# A nanobody against a phage antirepressor protein

The site on this phage antirepressor protein poses a mixed chemical problem. An exposed loop carries charged side chains and backbone groups that water already solvates well, while nonpolar residues sit close by. A binder has to replace the hydrogen bonds it displaces and also fit the greasy surface.

Target sequence: MTAEISKATFGMTPKEYKSFKGLEQENLRDHMNDLELIFSMLGERVSTEITRTEDAQGYARVENAARRGGRVAGNARKETEKELGRPVISKENYLSGPKRNKKVGYKRER

Starting nanobody: EVQLVESGGGLVQAGGSLRLSCAASGFTLSSYNVDWYRQAPGKQRVVVASIYRRGYTDWSNSVKGRFTISRDNAKNTVYLQMNSLKPEDTAVYYCAASTTFAYFPKGYDYWGQGTQVTVSS

In silico complex, binder last:
């Protein structure tokens, strides 16, 4: 996911997003929940479709298509957050793995 | 006057506990999402725990299982219970309030002044 798509979709570059989740060298997508992945894929796909439809060539035009595709996904993310009453973007990561690190359920105890 | 005020910071030994308070005056805190941030010396301010208007809570991995966040609407206050404290938890702790979902410091309507937490080994 390019910086322009990520920034338009999530308000963060991939580097900022990794920092938000407490990651350094890890692959960001391995630490995204289902909604994060869905909006990432939407932003990437719409950007690709705009590039193809407009035959965008050169850095500036491709960058513009990336921002526009990412904005479509970003608007959908914000609408989703409004309906859920919580953020889509999670501050959690999966470095320790949710399956084997605790004897009790991870989040349902609160 | 509108403000958020943190309290409850101090010096504690590793393994100990502290409870931070974030009290609002001049506005109704129950209408806001409240995030706790911390800033260690020389580092950027990072979010550690959140309580949302609808009652959901979440945490960063660094504090998950050790910190609990709660809200007392009658006292217009949010609490951060910090247990099993580690030297790495040493930081200035800030509360911040927003009616939206903020991911960056500029996205909050109100910030507290901060309270120092120091965890000795």
């Amino acid at each position: 996911m390019t910086a322009e798509i990520s920034k338009a979709t999530f308000g963060m570059t991939p580097k900022e997003y990794k920092s938000f989740k407490g990651l350094e060298q890890e692959n960001l997508r391995d630490h995204m929940n289902d909604l994060e992945l869905i909006f990432s894929m939407l932003g990437e796909r719409v950007s690709t479709e705009i590039t193809r439809t407009e035959d965008a060539q050169g850095y500036a035009r491709v960058e513009n298509a990336a921002r526009r595709g990412g904005r479509v996904a970003g608007n959908a993310r914000k609408e989703t957050e409004k309906e859920l009453g919580r953020p889509v973007i999670s501050k959690e990561n999966y470095l320790s793995g949710p399956k084997r690190n605790k004897k009790v359920g991870y989040k349902r105890e609160r | 006057e509108v403000q958020l005020v943190e309290s409850g910071g101090g010096l504690v030994q590793a393994g100990g506990s502290l409870r931070l308070s974030c009290a609002a005056s001049g506005f109704t805190l129950s209408s806001y999402n409240v995030d706790w941030y911390r800033q260690a010396p020389g580092k950027q301010r990072v979010v550690v725990a959140s309580i949302y208007r609808r009652g959901y809570t979440d945490w960063s991995n660094s504090v998950k299982g050790r910190f609990t966040i709660s809200r007392d609407n009658a006292k217009n206050t949010v609490y951060l219970q910090m247990n099993s404290l580690k030297p790495e938890d040493t930081a200035v702790y800030y509360c911040a309030a927003s009616t939206t979902f903020a991911y960056f410091p500029k996205g909050y309507d109100y910030w507290g002044q901060g309270t120092q937490v120091t965890v000795s080994s």

All structures and effects on binding described here came from a predictive model, and none was measured in a laboratory. Residues are numbered sequentially along each chain, without an antibody numbering scheme.

At the start, Ser50, Tyr52 and Asp58 of the nanobody's second binding loop, CDR2, converged on target Lys91. In the third loop, CDR3, Phe101 and Tyr103 lay against target Pro87 and its surroundings, and Phe104 reached target Met12. Each round mutated the baseline, meaning the best nanobody so far.

## CDR3 near target Met12, and the CDR2 face

Round 1 made F104Y in CDR3, and predicted affinity was about the same. Phe104 had rested against target Gly11 and Met12, whereas the more polar tyrosine held no steady contact. That suggested the original packing contributed little. The baseline kept phenylalanine.

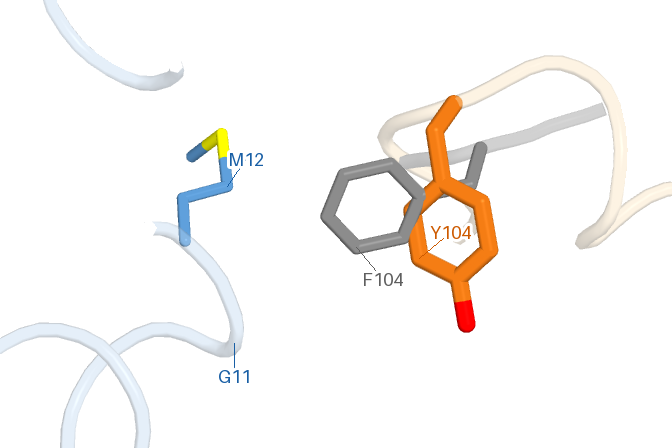
F104Y beside target Gly11 and Met12, with the old side chain in gray, the new one in orange and target residues in blue. The close-ups each come from a single predicted structure, whose polar contacts are dashed; some don't hold up in repeat predictions, and the text doesn't count them.

Round 2 made G107E, also in CDR3, and computed binding went up. Neither residue touched the target consistently, and binder Tyr52 lost its hydrogen bond to target Lys91, so the contacts did not explain the gain. Replacing a flexible glycine may have steadied the loop. Glu107 entered the baseline.

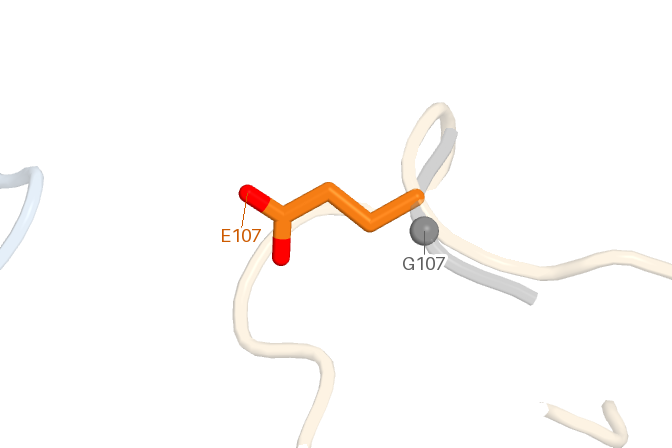
G107E, with no target residue near enough to be drawn.

With Y52L+F104H in round 3, the nanobody was far less likely to bind, by the model. Tyr52 had lain against target Arg86 and Pro87, and Phe104 against target Gly11, Met12 and Glu16. The variant could not be placed reliably and was dropped. Losing the broad CDR2 ring was a plausible cause, although the two mutations were not separated.

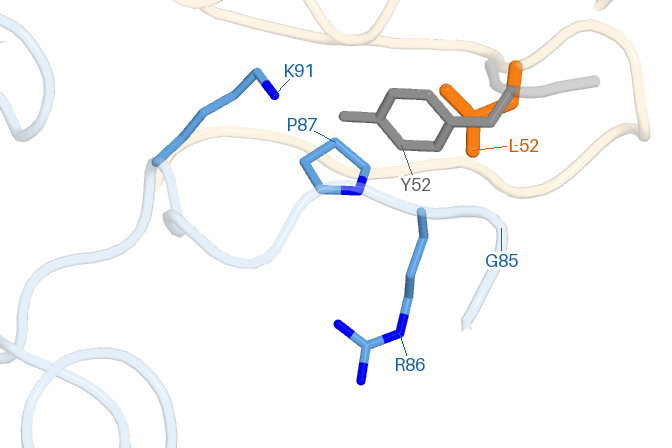
Y52L with target Gly85, Arg86, Pro87 and Lys91.

Round 4 combined S50I+R54N+Y56W+F104L, and predicted affinity was much lower. In the baseline, Ser50 hydrogen-bonded to target Lys91, and Arg54 to the backbone of target Glu83 and Leu84. An isoleucine side chain cannot form such a bond, and asparagine has less reach than arginine. With no dependable complex to inspect, no single mutation could be blamed, and none was kept.

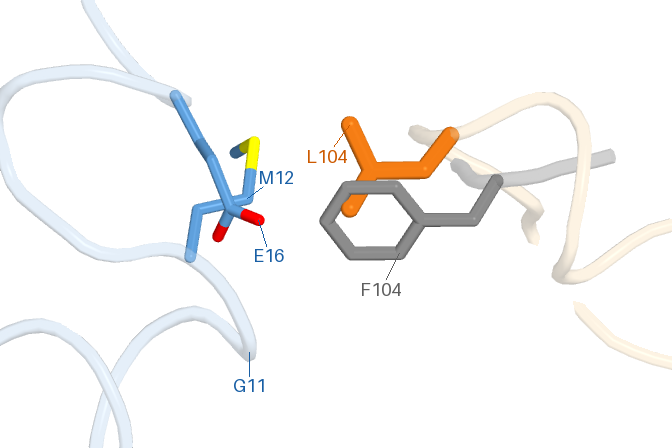
F104L with target Gly11, Met12 and Glu16.

## Around target Phe20 and Pro87

Y103I, in round 5, made the nanobody more likely to bind, by the model, and was carried forward. The CDR3 tyrosine had touched target Met12, Phe20, Pro87 and Ile89 and hydrogen-bonded to target Glu81. Isoleucine kept only the Met12 and Phe20 contacts, while binder Tyr52 regained its bond to target Lys91. A smaller side chain may have settled more easily into this largely nonpolar patch. The bond to Glu81 appeared dispensable, perhaps because it barely repaid the cost of stripping water from a carboxylate.

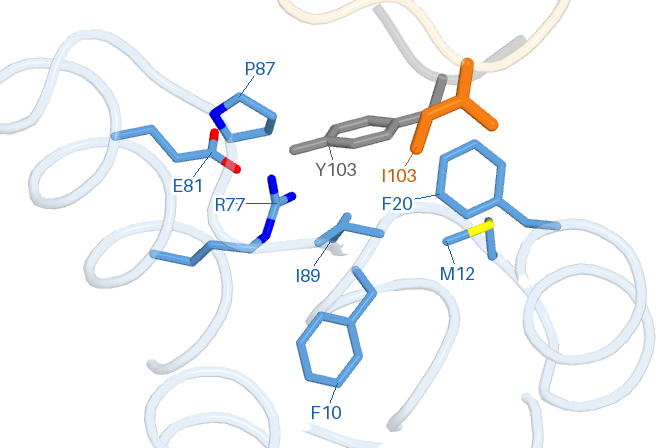
Y103I among target Met12, Phe20, Glu81, Pro87 and Ile89.

Round 6 made Y52E+D58W in CDR2, and computed binding fell steeply, leaving the baseline unchanged. Tyr52 had hydrogen-bonded to target Lys91, and Asp58 had formed a salt bridge with it. No reliable arrangement emerged for the variant. It had probably disturbed both the lysine's polar surroundings and the ring packing against target Arg86 and Pro87.

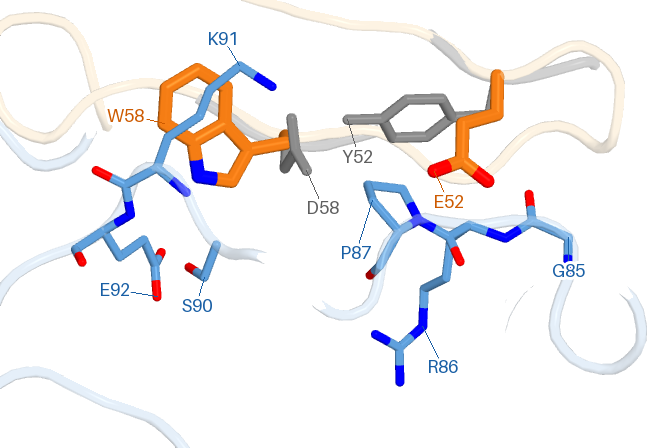
Y52E+D58W laid onto the earlier design's pose, near target Arg86, Pro87, Lys91 and Glu92.

For R54Q+F101Y+I103F+F104L in round 7, predicted affinity was higher, and the whole set joined the baseline. Tyr101 kept most of the phenylalanine's packing and added hydrogen bonds to the backbone of target Gly85 and Arg86. Phe103 reached target Pro87 and Ile89 as well as Met12 and Phe20, and Leu104 preserved contact with target Met12 and Glu16. Gln54 still touched target Gly85 but lacked the arginine's bonds to the backbone of target Lys82 and Glu83.

In the binder framework, Val47 gained contact with target Phe20, and Asn61 stopped packing against target Asn93. The new bonds and wider nonpolar coverage plausibly outweighed the losses, but the credit belonged to the combination.

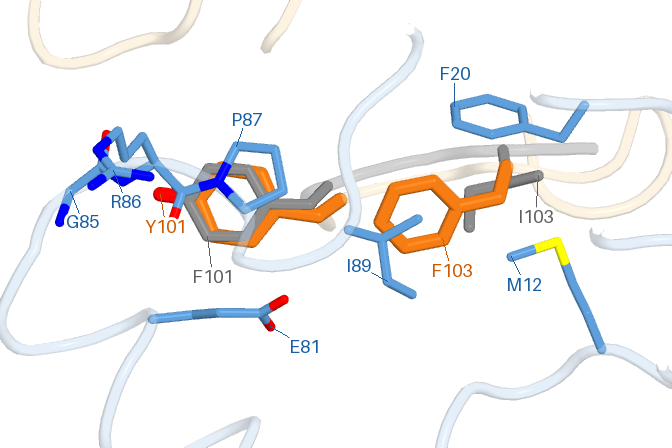
F101Y+I103F with target Met12, Phe20, Gly85, Arg86, Pro87 and Ile89.

Round 8 introduced W59Y+T100G+F103Y+L104Y, and computed binding went down sharply. Binder Trp59 had only grazed target Lys91 and Glu92, and binder Thr100 had no lasting contact, so changes there may have acted through loop shape. The CDR3 tyrosines also added bulk and hydroxyl groups where nonpolar side chains had met target Met12. The model gave no trustworthy complex to distinguish these possibilities, and the baseline stood.

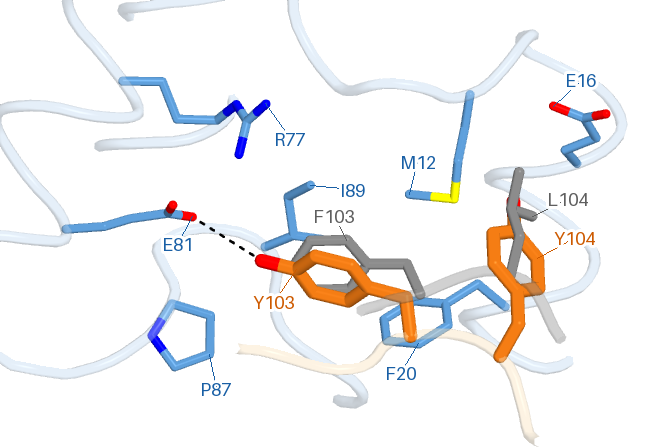
F103Y+L104Y near target Met12, Glu16, Phe20, Glu81 and Ile89.

After Q54R+F103H in round 9, the model rated the nanobody more likely to bind, and this became the baseline. The restored Arg54 again bonded to the backbone of target Lys82 and Glu83, at a helix end where exposed carbonyls suit a positive hydrogen-bond donor. His103 kept target Met12, Phe20 and Ile89 but let go of Pro87, and binder Tyr101 gained packing against target Gly85. Either mutation, or both, could have produced the gain.

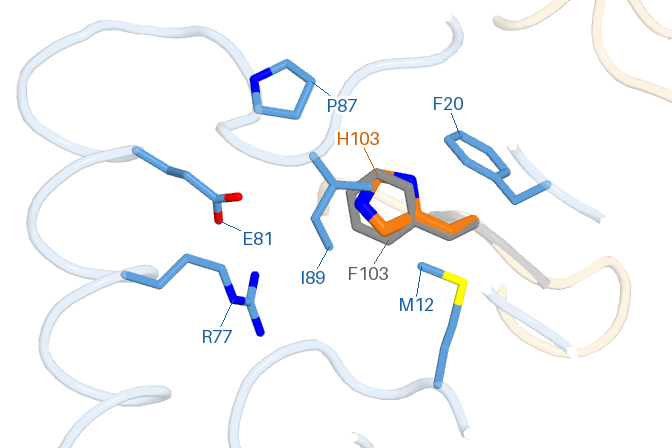
F103H among target Met12, Phe20, Glu81, Pro87 and Ile89.

## The target loop from Gly85 to Lys91

Round 10 placed S50P in CDR2, and predicted affinity was far lower. Proline has no hydroxyl to replace the serine's bond to target Lys91, and its ring can distort the backbone. Either effect might explain why the model found no convincing placement. Serine stayed.

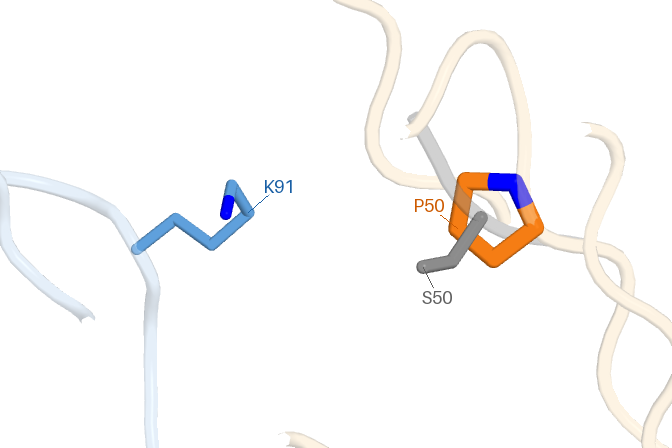
S50P beside target Lys91.

Y52L+Y56L followed in round 11, and computed binding dropped a long way. Leu52 still touched target Arg86 and Pro87 but made no bond to Lys91. Leu56 left target Arg86 for target Tyr106, Lys107 and Arg108, a stretch that binder Ser50 and Leu52 also reached. Meanwhile, binder Arg54 lost its bond to target Lys82. The added contacts near the target's end apparently did not compensate for a weaker hold on the main site, and the pair was discarded.

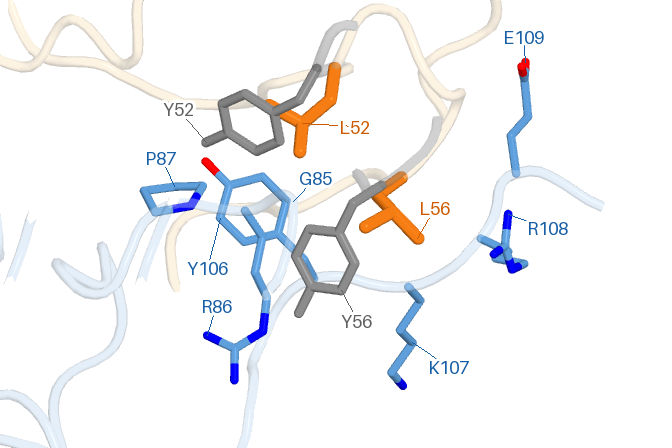
Y52L+Y56L with target Arg86, Pro87, Tyr106, Lys107 and Arg108.

With Y56E in round 12, predicted affinity hardly moved. Glutamate lay against target Arg86 as tyrosine had, with no salt bridge despite the opposite charges. Binder Gln44 gained a hydrogen bond to target Ser19, and binder His103 touched target Pro87. The ring at position 56 seemed unnecessary, though the baseline retained it.

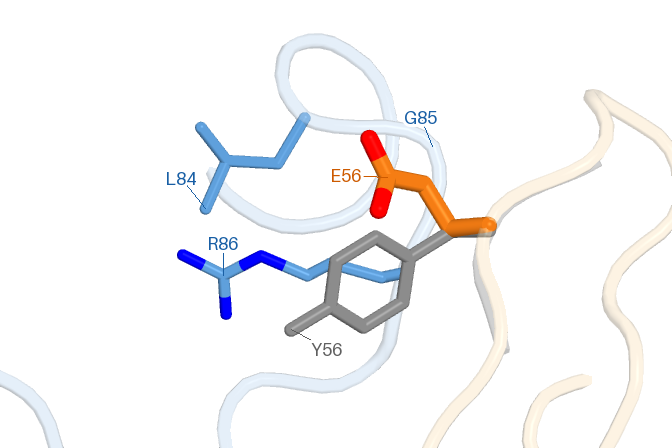
Y56E beside target Leu84, Gly85 and Arg86.

Round 13 tried S50N, which left the nanobody much less likely to bind, by the model, and was not kept. Asparagine still hydrogen-bonded to target Lys91. However, binder Tyr52 lost its bond to that lysine, binder Asp58 lost its packing against it, and the salt bridge from framework Lys64 to target Glu92 disappeared. The larger side chain seemed to preserve its own bond at the expense of the surrounding network.

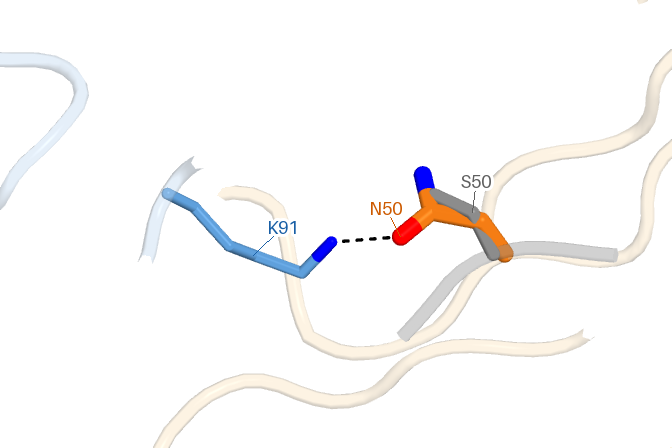
S50N next to target Lys91.

In round 14, Y52T+Y101D sent computed binding far down. Both tyrosines had packed against target Arg86 and Pro87 while hydrogen-bonding to the same loop. Their short replacements probably could not span those distances, and aspartate may have been repelled by target Glu81. The predicted complex was too uncertain to check this, and the baseline kept both rings.

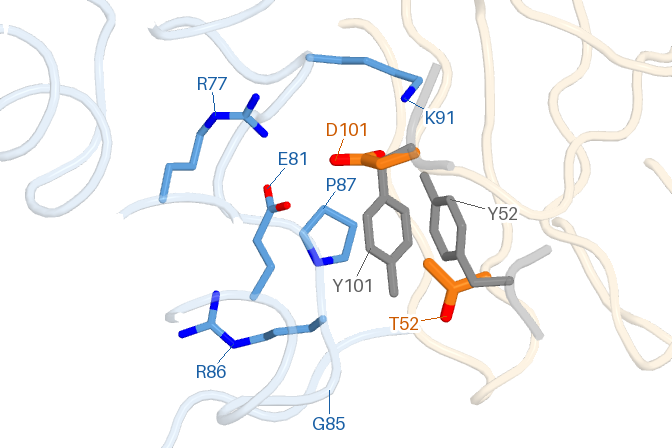
Y52T+Y101D with target Glu81, Gly85, Arg86, Pro87 and Lys91.

Round 15 combined S50R+D58Y+Y101L+H103E, and predicted affinity was much lower. The CDR2 mutations put a positive charge where serine had met target Lys91 and removed that lysine's salt-bridge partner. The CDR3 mutations removed the hydroxyl of Tyr101 and put an acid at a position facing nonpolar residues. Any of these could have prevented a well-defined complex, and the set was left behind.

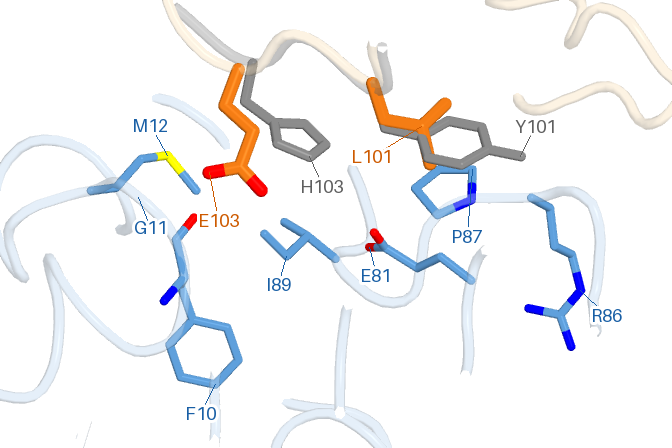
Y101L+H103E laid onto the earlier design's pose, near target Met12, Glu81, Arg86, Pro87 and Ile89.

Y56Q in round 16 left computed binding essentially level. Glutamine maintained contact with target Arg86 and added a hydrogen bond to the backbone of target Leu84. The extra contacts of binder Gln44 and His103 from round 12 also returned. An exposed hydrogen bond often just replaces one to water, which may explain the lack of benefit. Tyr56 remained in the baseline.

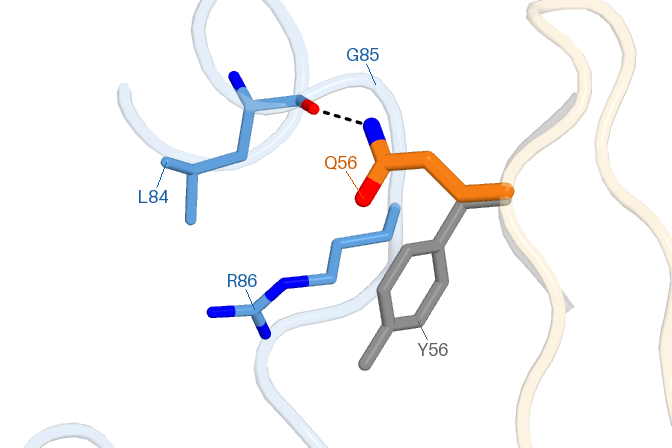
Y56Q beside target Leu84, Gly85 and Arg86.

Round 17 made Y52E alone, and the model judged the nanobody far less likely to bind. Glutamate touched target Pro87 but lost the tyrosine's contacts with Arg86 and Lys91. Binder Asp58 traded its salt bridge with target Lys91 for a backbone hydrogen bond, and binder Arg54 lost its bond to target Lys82. A negative charge between two basic residues was apparently no substitute for the tyrosine's shape and reach, so the baseline held.

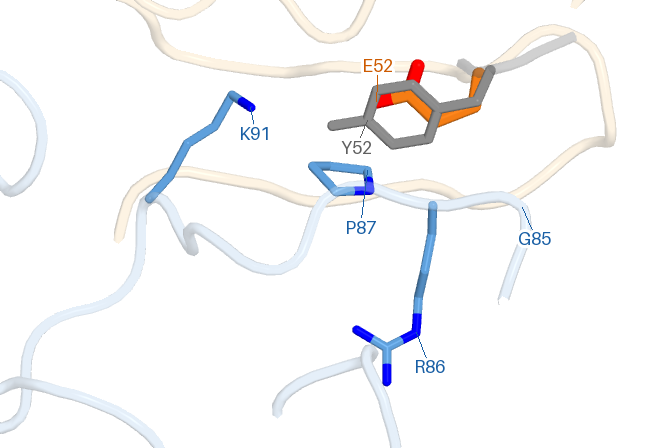
Y52E with target Gly85, Arg86, Pro87 and Lys91.

## The whole interface

The best design was the baseline from round 9. It differed from the start by F101Y+Y103H+F104L+G107E, its predicted affinity was far higher, and its interface was modelled with confidence.

Final nanobody: EVQLVESGGGLVQAGGSLRLSCAASGFTLSSYNVDWYRQAPGKQRVVVASIYRRGYTDWSNSVKGRFTISRDNAKNTVYLQMNSLKPEDTAVYYCAASTTYAHLPKEYDYWGQGTQVTVSS

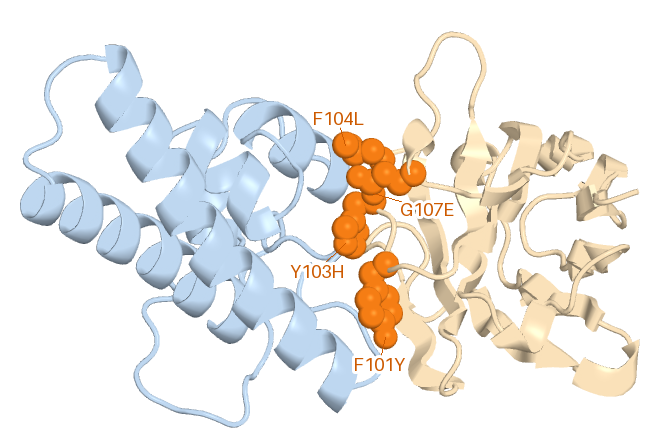
The final complex, with the target in pale blue, the binder in pale orange and side chains that differ from the start as orange spheres.

The predictions favored a closely fitted polar network around target Lys91, built from a small serine at binder position 50, tyrosine at 52 and aspartate at 58. Single mutations supported the first two choices, whereas Asp58 was changed only in combinations. Framework Val47, Asn61 and Lys64 met the same target loop. Along the target backbone from Lys82 to Arg86, the preferred design offered hydrogen-bonding side chains, Arg54 and Tyr101, although neither was tested alone.

Near target Met12 and Phe20, the model preferred isoleucine to tyrosine at binder position 103, and phenylalanine and histidine each appeared in improved combinations. It accepted leucine at 104, tolerated glutamate or glutamine at 56, and favored glutamate over glycine at 107, away from the contact surface. The predictions argued against proline or larger side chains at 50, against losing the tyrosine at 52, and against adding peripheral contacts at the expense of the network around target Lys91.